The target is a STAS domain-containing protein from Flavobacterium. Its site is a largely helical surface that mixes hydrophobic, polar and charged side chains, and the binder is a nanobody (VHH).

Target sequence: MRTRVLTLKPLVMSLKITCNSEIYEINGNMGAQNINSVVNYFHSLINTHPKRIQILFEKDQEIDRICVRALYLLYKKAVSEHVVFQIFSKSKKIEKMFKDEKINHILRKVNL

Starting nanobody: EVQLVESGGGLVQAGGSLRLSCVASGITLSGLLLAWYRQPPGNERDWVATILDDLTYYADSVKGRFTVSRDNAKNTLYLQMNSLEPEDTATYYCWDTWHRIWGQGTLVTVSS

Co-folded model of the target and the binder:
């Protein structure tokens, strides 16, 4: 099992992305201060045309509104590149933000 | 060819104002995740502001003093900088996360 860690610019807490068995786990809160780095990472990944990209938000994580919209842009990019792009969340706070932005249709049920 | 060209930098006294522009060619800025970064002399590039659609976010150090905006008709990203302080001295860069492009930068020098 290979795990890759991307440490983004430090804040009060660092945001880390780890890849474990084809799932990109987001550790830490995603906000405006790190969304550019997150988008750059996944946009580059989509351009390598993997079969799929799976993103998982853990419990008790939060997300700023701009990040939900940016993830929707990534989703649309992935669709245009024929890359399966799936987002799962164990955080009810994140699920609520997606619903408030009317983007909750891109969330998948957690059936882990 | 895709280019971002910053302008509007210069020498200004503390308390003054400047408006930076970032003109894009070869791409349309509307709908993109765009940011301003700055690099103080001898330091790393720091995040300043991010804009996506109608949402804007700022680093704590510039909040209330700087305003990011976009003019879609002119394909230009702006940074209005008010109440400038010597600590704002830096080369300012616009960043297009989607195409992963930096502009060449524009130098802002704030004197006491």
């Amino acid at each position: 099992m290979r795990t890759r860690v991307l440490t983004l610019k430090p804040l009060v807490m660092s945001l880390k992305i780890t890849c474990n068995s084809e799932i990109y786990e987001i550790n830490g809160n995603m906000g405006a201060q790190n969304i550019n780095s997150v988008v750059n990472y996944f946009h580059s990944l989509i351009n390598t045309h993997p079969k799929r990209i799976q993103i998982l938000f853990e419990k008790d994580q939060e997300i700023d509104r701009i990040c939900v919209r940016a993830l929707y842009l990534l989703y649309k990019k992935a669709v245009s590149e024929h890359v399966v792009f799936q987002i799962f969340s164990k955080s009810k706070k994140i699920e609520k933000m997606f619903k408030d932005e009317k983007i909750n249709h891109i969330l998948r049920k957690v059936n882990l | 060819e895709v280019q971002l060209v910053e302008s509007g930098g210069g020498l200004v006294q503390a308390g003054g104002s400047l408006r930076l522009s970032c003109v894009a060619s070869g791409i349309t800025l509307s709908g993109l995740l765009l940011a301003w970064y700055r690099q103080p002399p001898g330091n790393e590039r720091d995040w300043v502001a991010t804009i996506l659609d109608d949402l804007t976010y700022y680093a704590d150090s510039v909040k209330g003093r700087f305003t990011v905006s976009r003019d879609n008709a002119k394909n230009t990203l702006y940074l209005q900088m008010n109440s400038l302080e010597p600590e704002d001295t830096a080369t300012y860069y616009c960043w297009d996360t989607w195409h992963r492009i930096w502009g060449q930068g524009t130098l802002v020098t704030v004197s006491s």

All structures and outcomes here are computed: each verdict rests on a predicted interface rather than on an experiment. Residues are numbered sequentially along each chain, not by an antibody scheme.

In the starting complex, the binder's CDR2 lies against target D64 to L73, while CDR1 meets target I35, N36 and V39. CDR3 runs along target N36 to S44 and reaches L73, L74 and K77, and framework W47 rests on target A32 and Q33. Each candidate is made from the working design, the best so far, and compared with it. All substitutions are in the binder.

## Candidate 1: L33I+T97D

Binder L33 in CDR1 sits against target I35, N36 and V39, and T97 in CDR3 touches target V39 and hydrogen-bonds to N36. The pair is predicted to be very harmful. No reliable pose emerges, but β-branching at 33 or a charge beside target V39 may fit poorly.

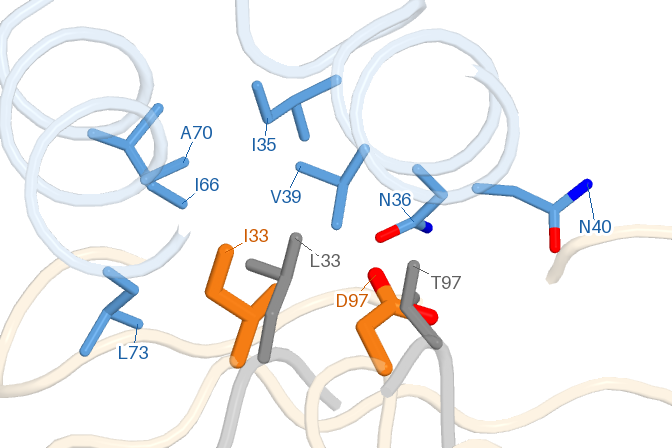
L33I+T97D near target I35, N36 and V39, with old side chains in gray, new ones in orange and target residues in blue. Here and below, any dashes link polar atoms that lie close in one sampled model; the text follows the consensus of the predictions, so the two can differ.

## Candidate 2: T50Y

Binder T50 in CDR2 hydrogen-bonds to target N36 and leans on I66. With tyrosine, predicted affinity decreases. The binder's placement becomes uncertain, and the ring is probably too large to reproduce threonine's short polar contact.

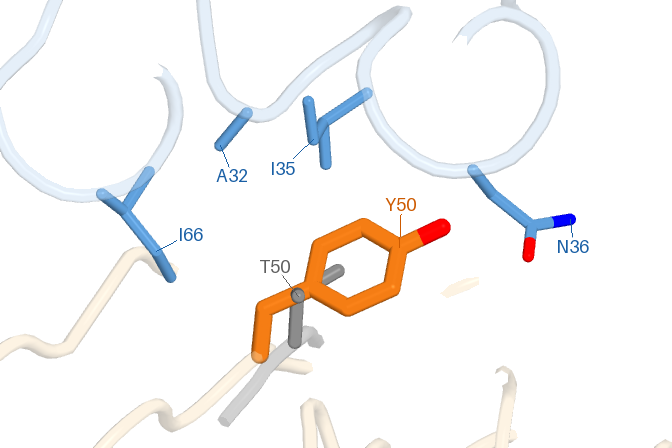
T50Y with target A32, I35, N36 and I66.

## Candidate 3: L33D+A35D

In CDR1, L33 covers target I35, N36 and V39, whereas A35 only grazes target N36. Computed binding goes down sharply. The complex is not modelled with confidence, though burying carboxylates near hydrophobic side chains would be expected to carry a high desolvation cost.

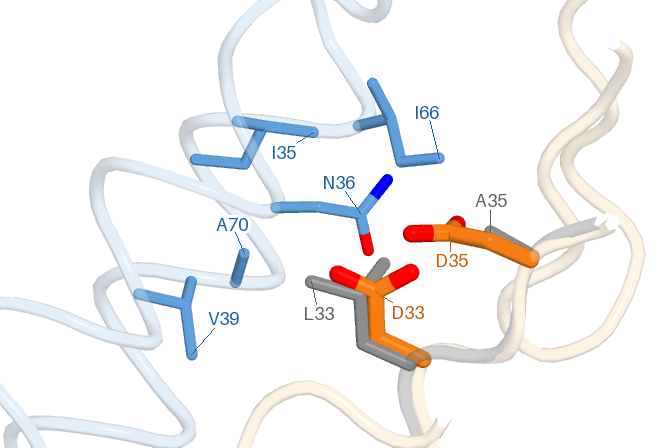
L33D+A35D laid onto the working design's pose, near target I35, N36 and V39.

## Candidate 4: Y57F+W95F

Binder Y57 in CDR2 contacts target A32, D64 and I66, and W95 in CDR3 brushes target N36 and N40. This candidate underperforms badly in silico. Both positions stay aromatic, and without a dependable pose the contacts cannot explain the loss or assign it to either substitution.

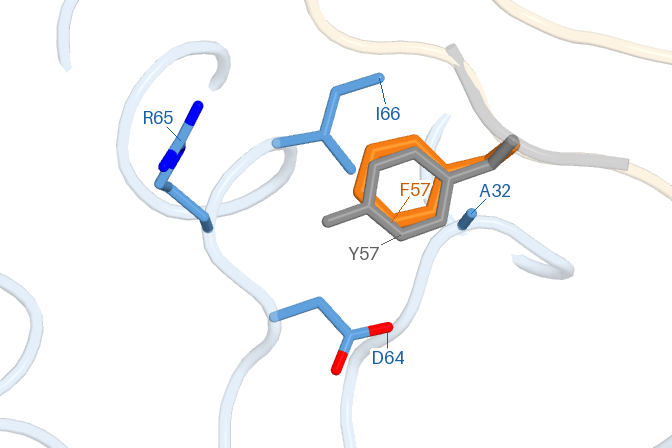
Y57F with target A32, D64, R65 and I66.

## Candidate 5: L33H

Histidine replaces the binder leucine that faces target I35, N36 and V39. The substitution is predicted to weaken binding greatly. Its contacts are unresolved, but as a lone change it shows that position 33 is sensitive, probably because a polar, flat ring matches this patch less well than leucine does.

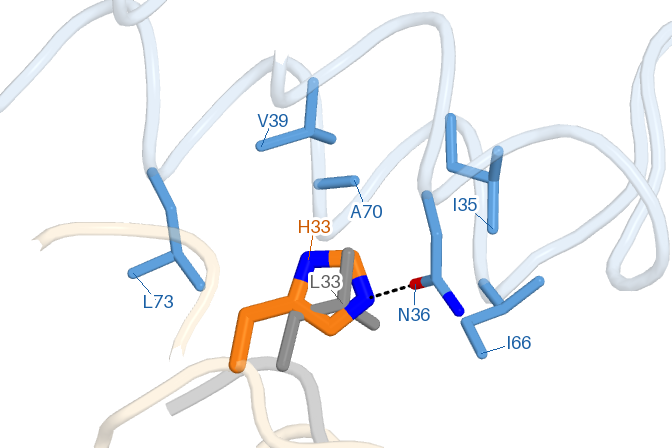
L33H with target I35, N36, V39 and I66.

## Candidate 6: A35K+T97K

Binder A35 lies just within reach of target N36, while T97 hydrogen-bonds to that asparagine and touches target V39. Predicted affinity decreases steeply. No trustworthy arrangement is found, and the space around target N36 may be too tight for long, charged side chains.

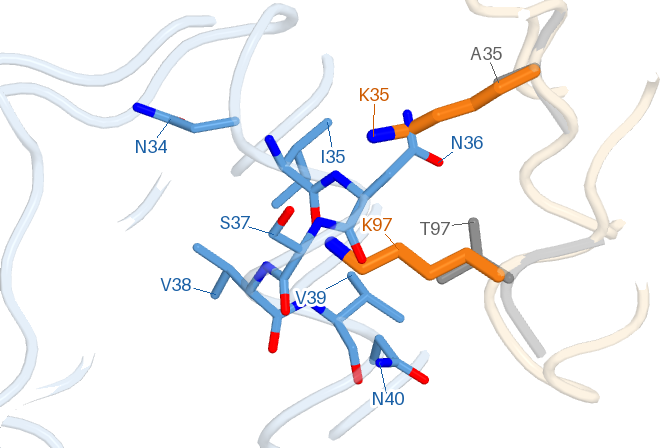
A35K+T97K laid onto the working design's pose, beside target N34 to N40.

## Candidate 7: D54E+W95L

Binder D54 in CDR2 forms a salt bridge with target R69, and W95 has marginal contact with target N36 and N40. Together the substitutions are predicted to be helpful, and both enter the working design. Binder E54 keeps the salt bridge, L95 makes no persistent target contact, and L33 loses its contact with target N36. Glutamate may reach the arginine more comfortably, or leucine may relieve crowding; their effects cannot be separated.

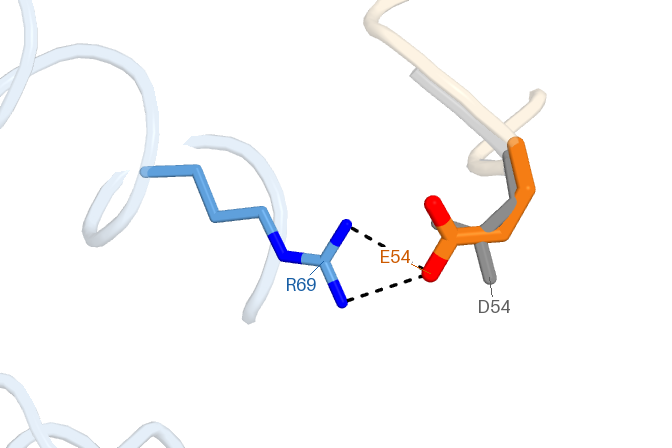
D54E with target R69.

## Candidate 8: G31Y+L52D

Binder G31 in CDR1 skims target L73, and L52 in CDR2 nestles among target I66, R69, A70 and L73. The combination is predicted to be strongly harmful. The pose is unreliable. Aspartate plausibly suits this mostly hydrophobic patch poorly despite the nearby arginine, although the added tyrosine could also interfere.

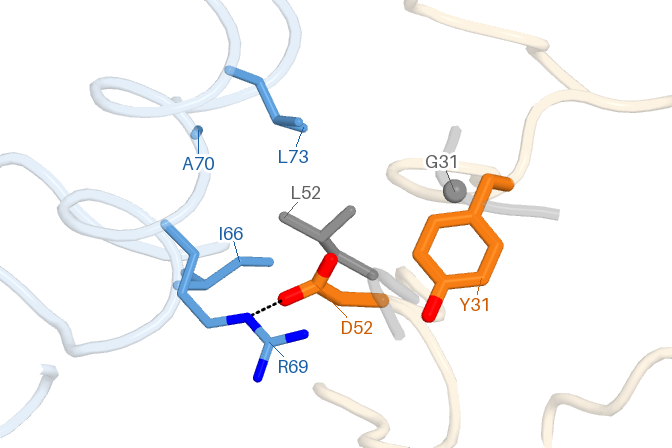
G31Y+L52D with target I66, R69, A70 and L73.

## Candidate 9: L33A+T97S

Binder L33 now touches target I35, V39 and I66, and T97 still engages target N36 and V39. With both side chains trimmed, computed binding goes far down. New contacts cannot be assigned. Serine retains a hydroxyl, so lost nonpolar bulk near target V39 is a reasonable explanation.

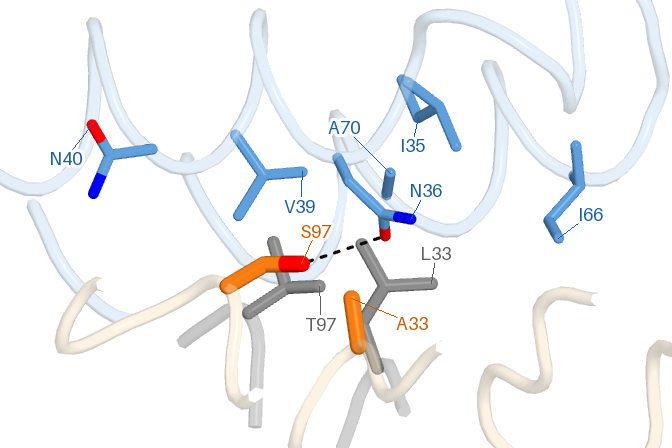
L33A+T97S with target I35, N36, V39 and I66.

## Candidate 10: T97R+R100P

In CDR3, T97 hydrogen-bonds to target N36, while R100 lies against target N40 and hydrogen-bonds to S44. These substitutions are predicted to weaken binding severely. No convincing complex results. Arginine may not fit where threonine does, and proline cannot donate a hydrogen bond and may distort the loop.

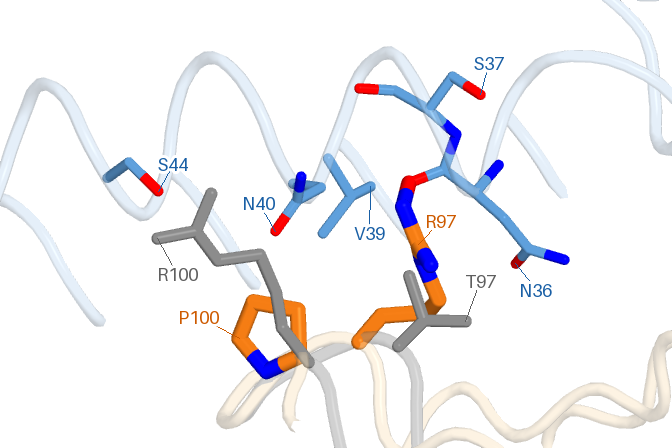
T97R+R100P with target N36, V39, N40 and S44.

## Candidate 11: T56I

Binder T56 in CDR2 has no lasting contact with the target. The isoleucine variant outperforms the working design in silico and replaces it. I56 makes no lasting contact either, and binder W98 loses a backbone hydrogen bond to target H43. The contacts do not explain the gain, though an effect on CDR2 conformation is possible.

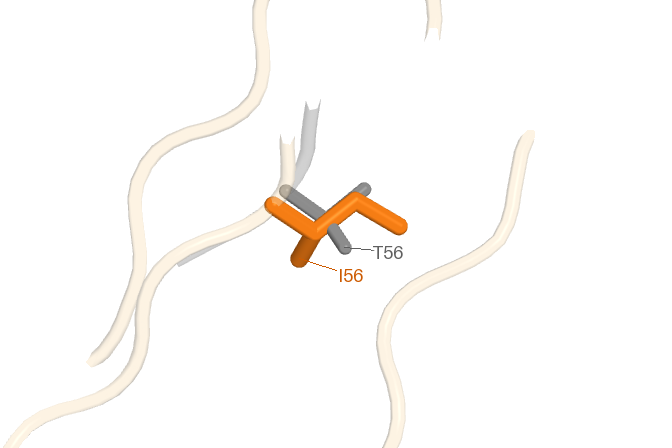
T56I, with no target residue close enough to be drawn.

## Candidate 12: E54D+Y57K

Binder E54 pairs with target R69, and Y57 spans target A32, D64 and I66. Predicted affinity decreases. D54 has no stable target contact, and K57 retains only target A32. Binder T50 loses its hydrogen bond to target N36, although L52 gains contact with target A70. Because aspartate forms the salt bridge in the starting design, its failure here may reflect a CDR2 loosened by removal of the aromatic ring.

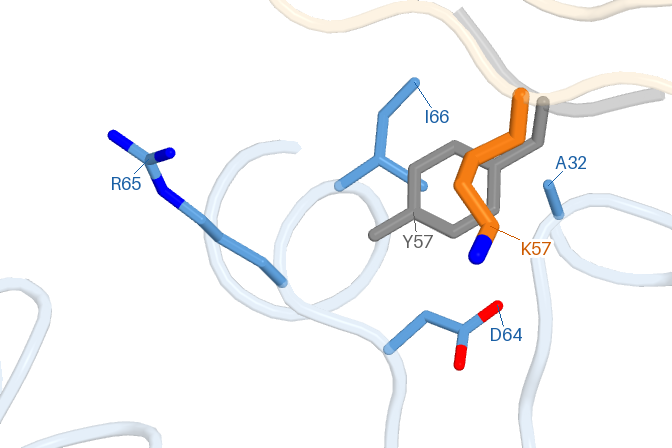
Y57K with target A32, D64, R65 and I66.

## Candidate 13: L52W+D53K

In CDR2, L52 contacts target I66, R69 and L73, and D53 scarcely reaches target R69. Computed binding goes down by a wide margin. The nanobody adopts a different pose, with W52 against target V39, N40, H43 and L73, and K53 grazing target N40 and H43. The bulky indole, a positive charge near target R69, or both may disfavor the original arrangement.

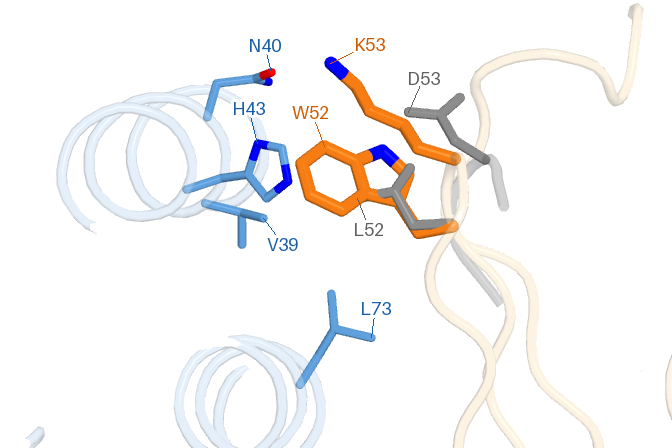
L52W+D53K with target V39, N40, H43 and L73, the old binder laid onto the new pose.

## Candidate 14: L52V+Y57S

Binder L52 rests on target I66, R69 and L73, and Y57 on target A32, D64 and I66. Shrinking both is predicted to be harmful. V52 keeps the same partners, but S57 only brushes target A32 and I66. Binder L33 gains contact with target A70, and W98 recovers its backbone hydrogen bond to target H43. These gains apparently fail to offset the missing ring, though valine may also contribute to the loss.

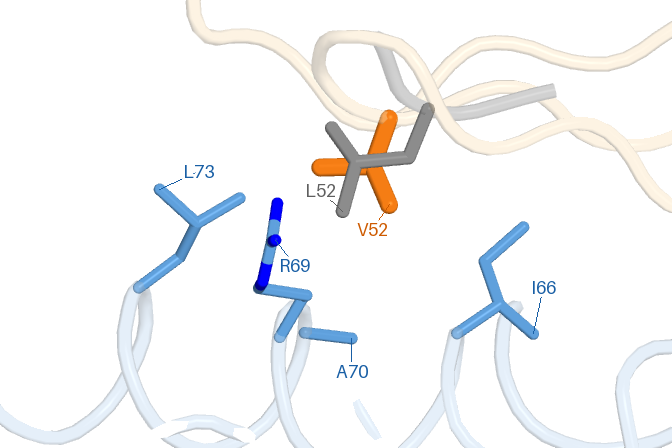
L52V with target I66, R69, A70 and L73.

## Candidate 15: L32S+R100K

Binder L32 in CDR1 makes no consistent target contact, while R100 touches target N40 and hydrogen-bonds to S44. Predicted affinity increases greatly, and both substitutions are carried forward.

K100 hydrogen-bonds to the side chain and backbone of target N40 and to S44, and lies along target H43 and S44. Elsewhere, binder L33, T50 and L52 gain contact with target N36, A32 and A70, respectively. Lysine's compact amine may fit this stretch of helix better than the broad guanidinium group. S32 still lacks a consistent contact, but an indirect contribution cannot be excluded.

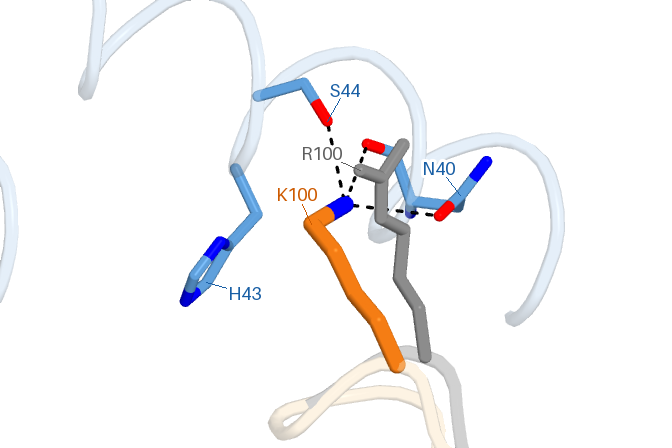
R100K with target N40, H43 and S44.

## Candidate 16: L34F+T50I

Binder L34 in CDR1 lightly touches target N36. T50 now hydrogen-bonds to target N36 and the A32 backbone, and contacts I66. The pair underperforms markedly in silico.

I50 keeps only target I66, and F34 has no stable contact. Binder L95 loses a contact it has acquired with target N36, and K100 loses its hydrogen bonds to target N40, although binder Y37 gains one to target N36. Loss of the threonine hydroxyl is a likely cause, consistent with T50Y in suggesting a need for a small polar residue. Phenylalanine may add its own disturbance.

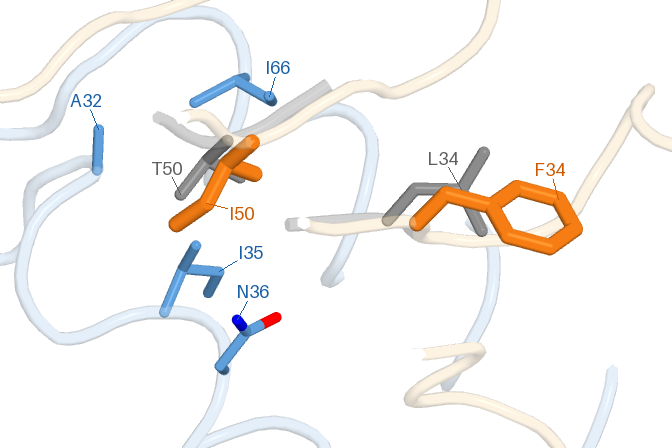
L34F+T50I with target A32, I35, N36 and I66.

## Candidate 17: L55F+L95V

Binder L55 in CDR2 lies across target R65, I66 and R69, and L95 touches target N36. The change is predicted to weaken binding. F55 keeps leucine's partners, but V95 loses steady contact. The salt bridge from binder E54 to target R69 disappears, as does a hydrogen bond from binder Y57 to the target R65 backbone. The ring may displace its CDR2 neighbors, and valine may be too short to reach the target.

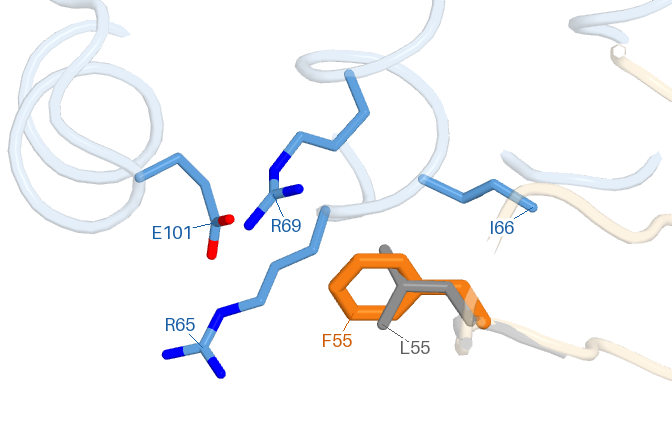
L55F with target R65, I66, R69 and E101.

## Final design

The best design is candidate 15, which carries L32S+D54E+T56I+W95L+R100K and is predicted to bind far better than the starting nanobody, with a confidently modelled interface.

Final sequence: EVQLVESGGGLVQAGGSLRLSCVASGITLSGSLLAWYRQPPGNERDWVATILDELIYYADSVKGRFTVSRDNAKNTLYLQMNSLEPEDTATYYCLDTWHKIWGQGTLVTVSS

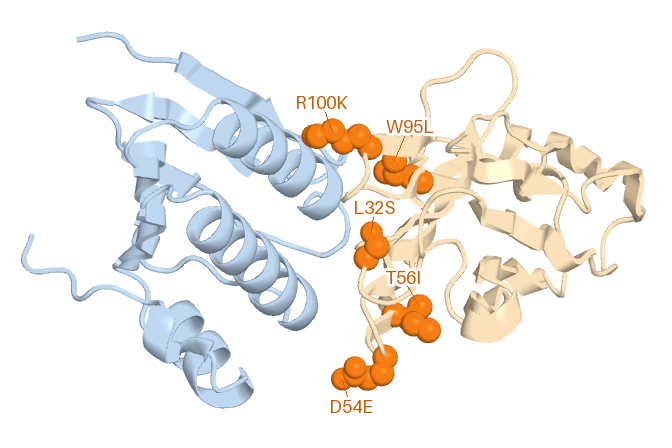
The final complex, with the target in pale blue, the binder in pale orange and side chains that differ from the start as orange spheres.

## What the predictions favor

The predictions favor a hydrophobic center of closely matched size. Binder leucines at 33, 52 and 55 cover the surface around target V39, I66, A70 and L73, and tyrosine at 57 spans target A32, D64 and I66 while hydrogen-bonding to the R65 backbone. Binder W47 rests on target A32 and Q33, and W98 on target V39, H43, L73, L74 and K77, but neither tryptophan is tested by substitution.

Polar contacts complete the interface. Threonines are favored at binder 50 and 97 for hydrogen bonds to target N36, glutamate at 54 for target R69, and lysine at 100 for target N40 and S44. Binder I56 is favored without a steady target contact, whereas S32, E54, L95 and K100 each enter only as part of a pair.

The predictions argue against putting charged residues at binder 33, 35, 52 or 97, enlarging T50, replacing Y57, introducing proline at 100, or changing the size or shape of the central leucines. Among these warnings, only L33H and T50Y rest on single substitutions; the others are inferred from combinations.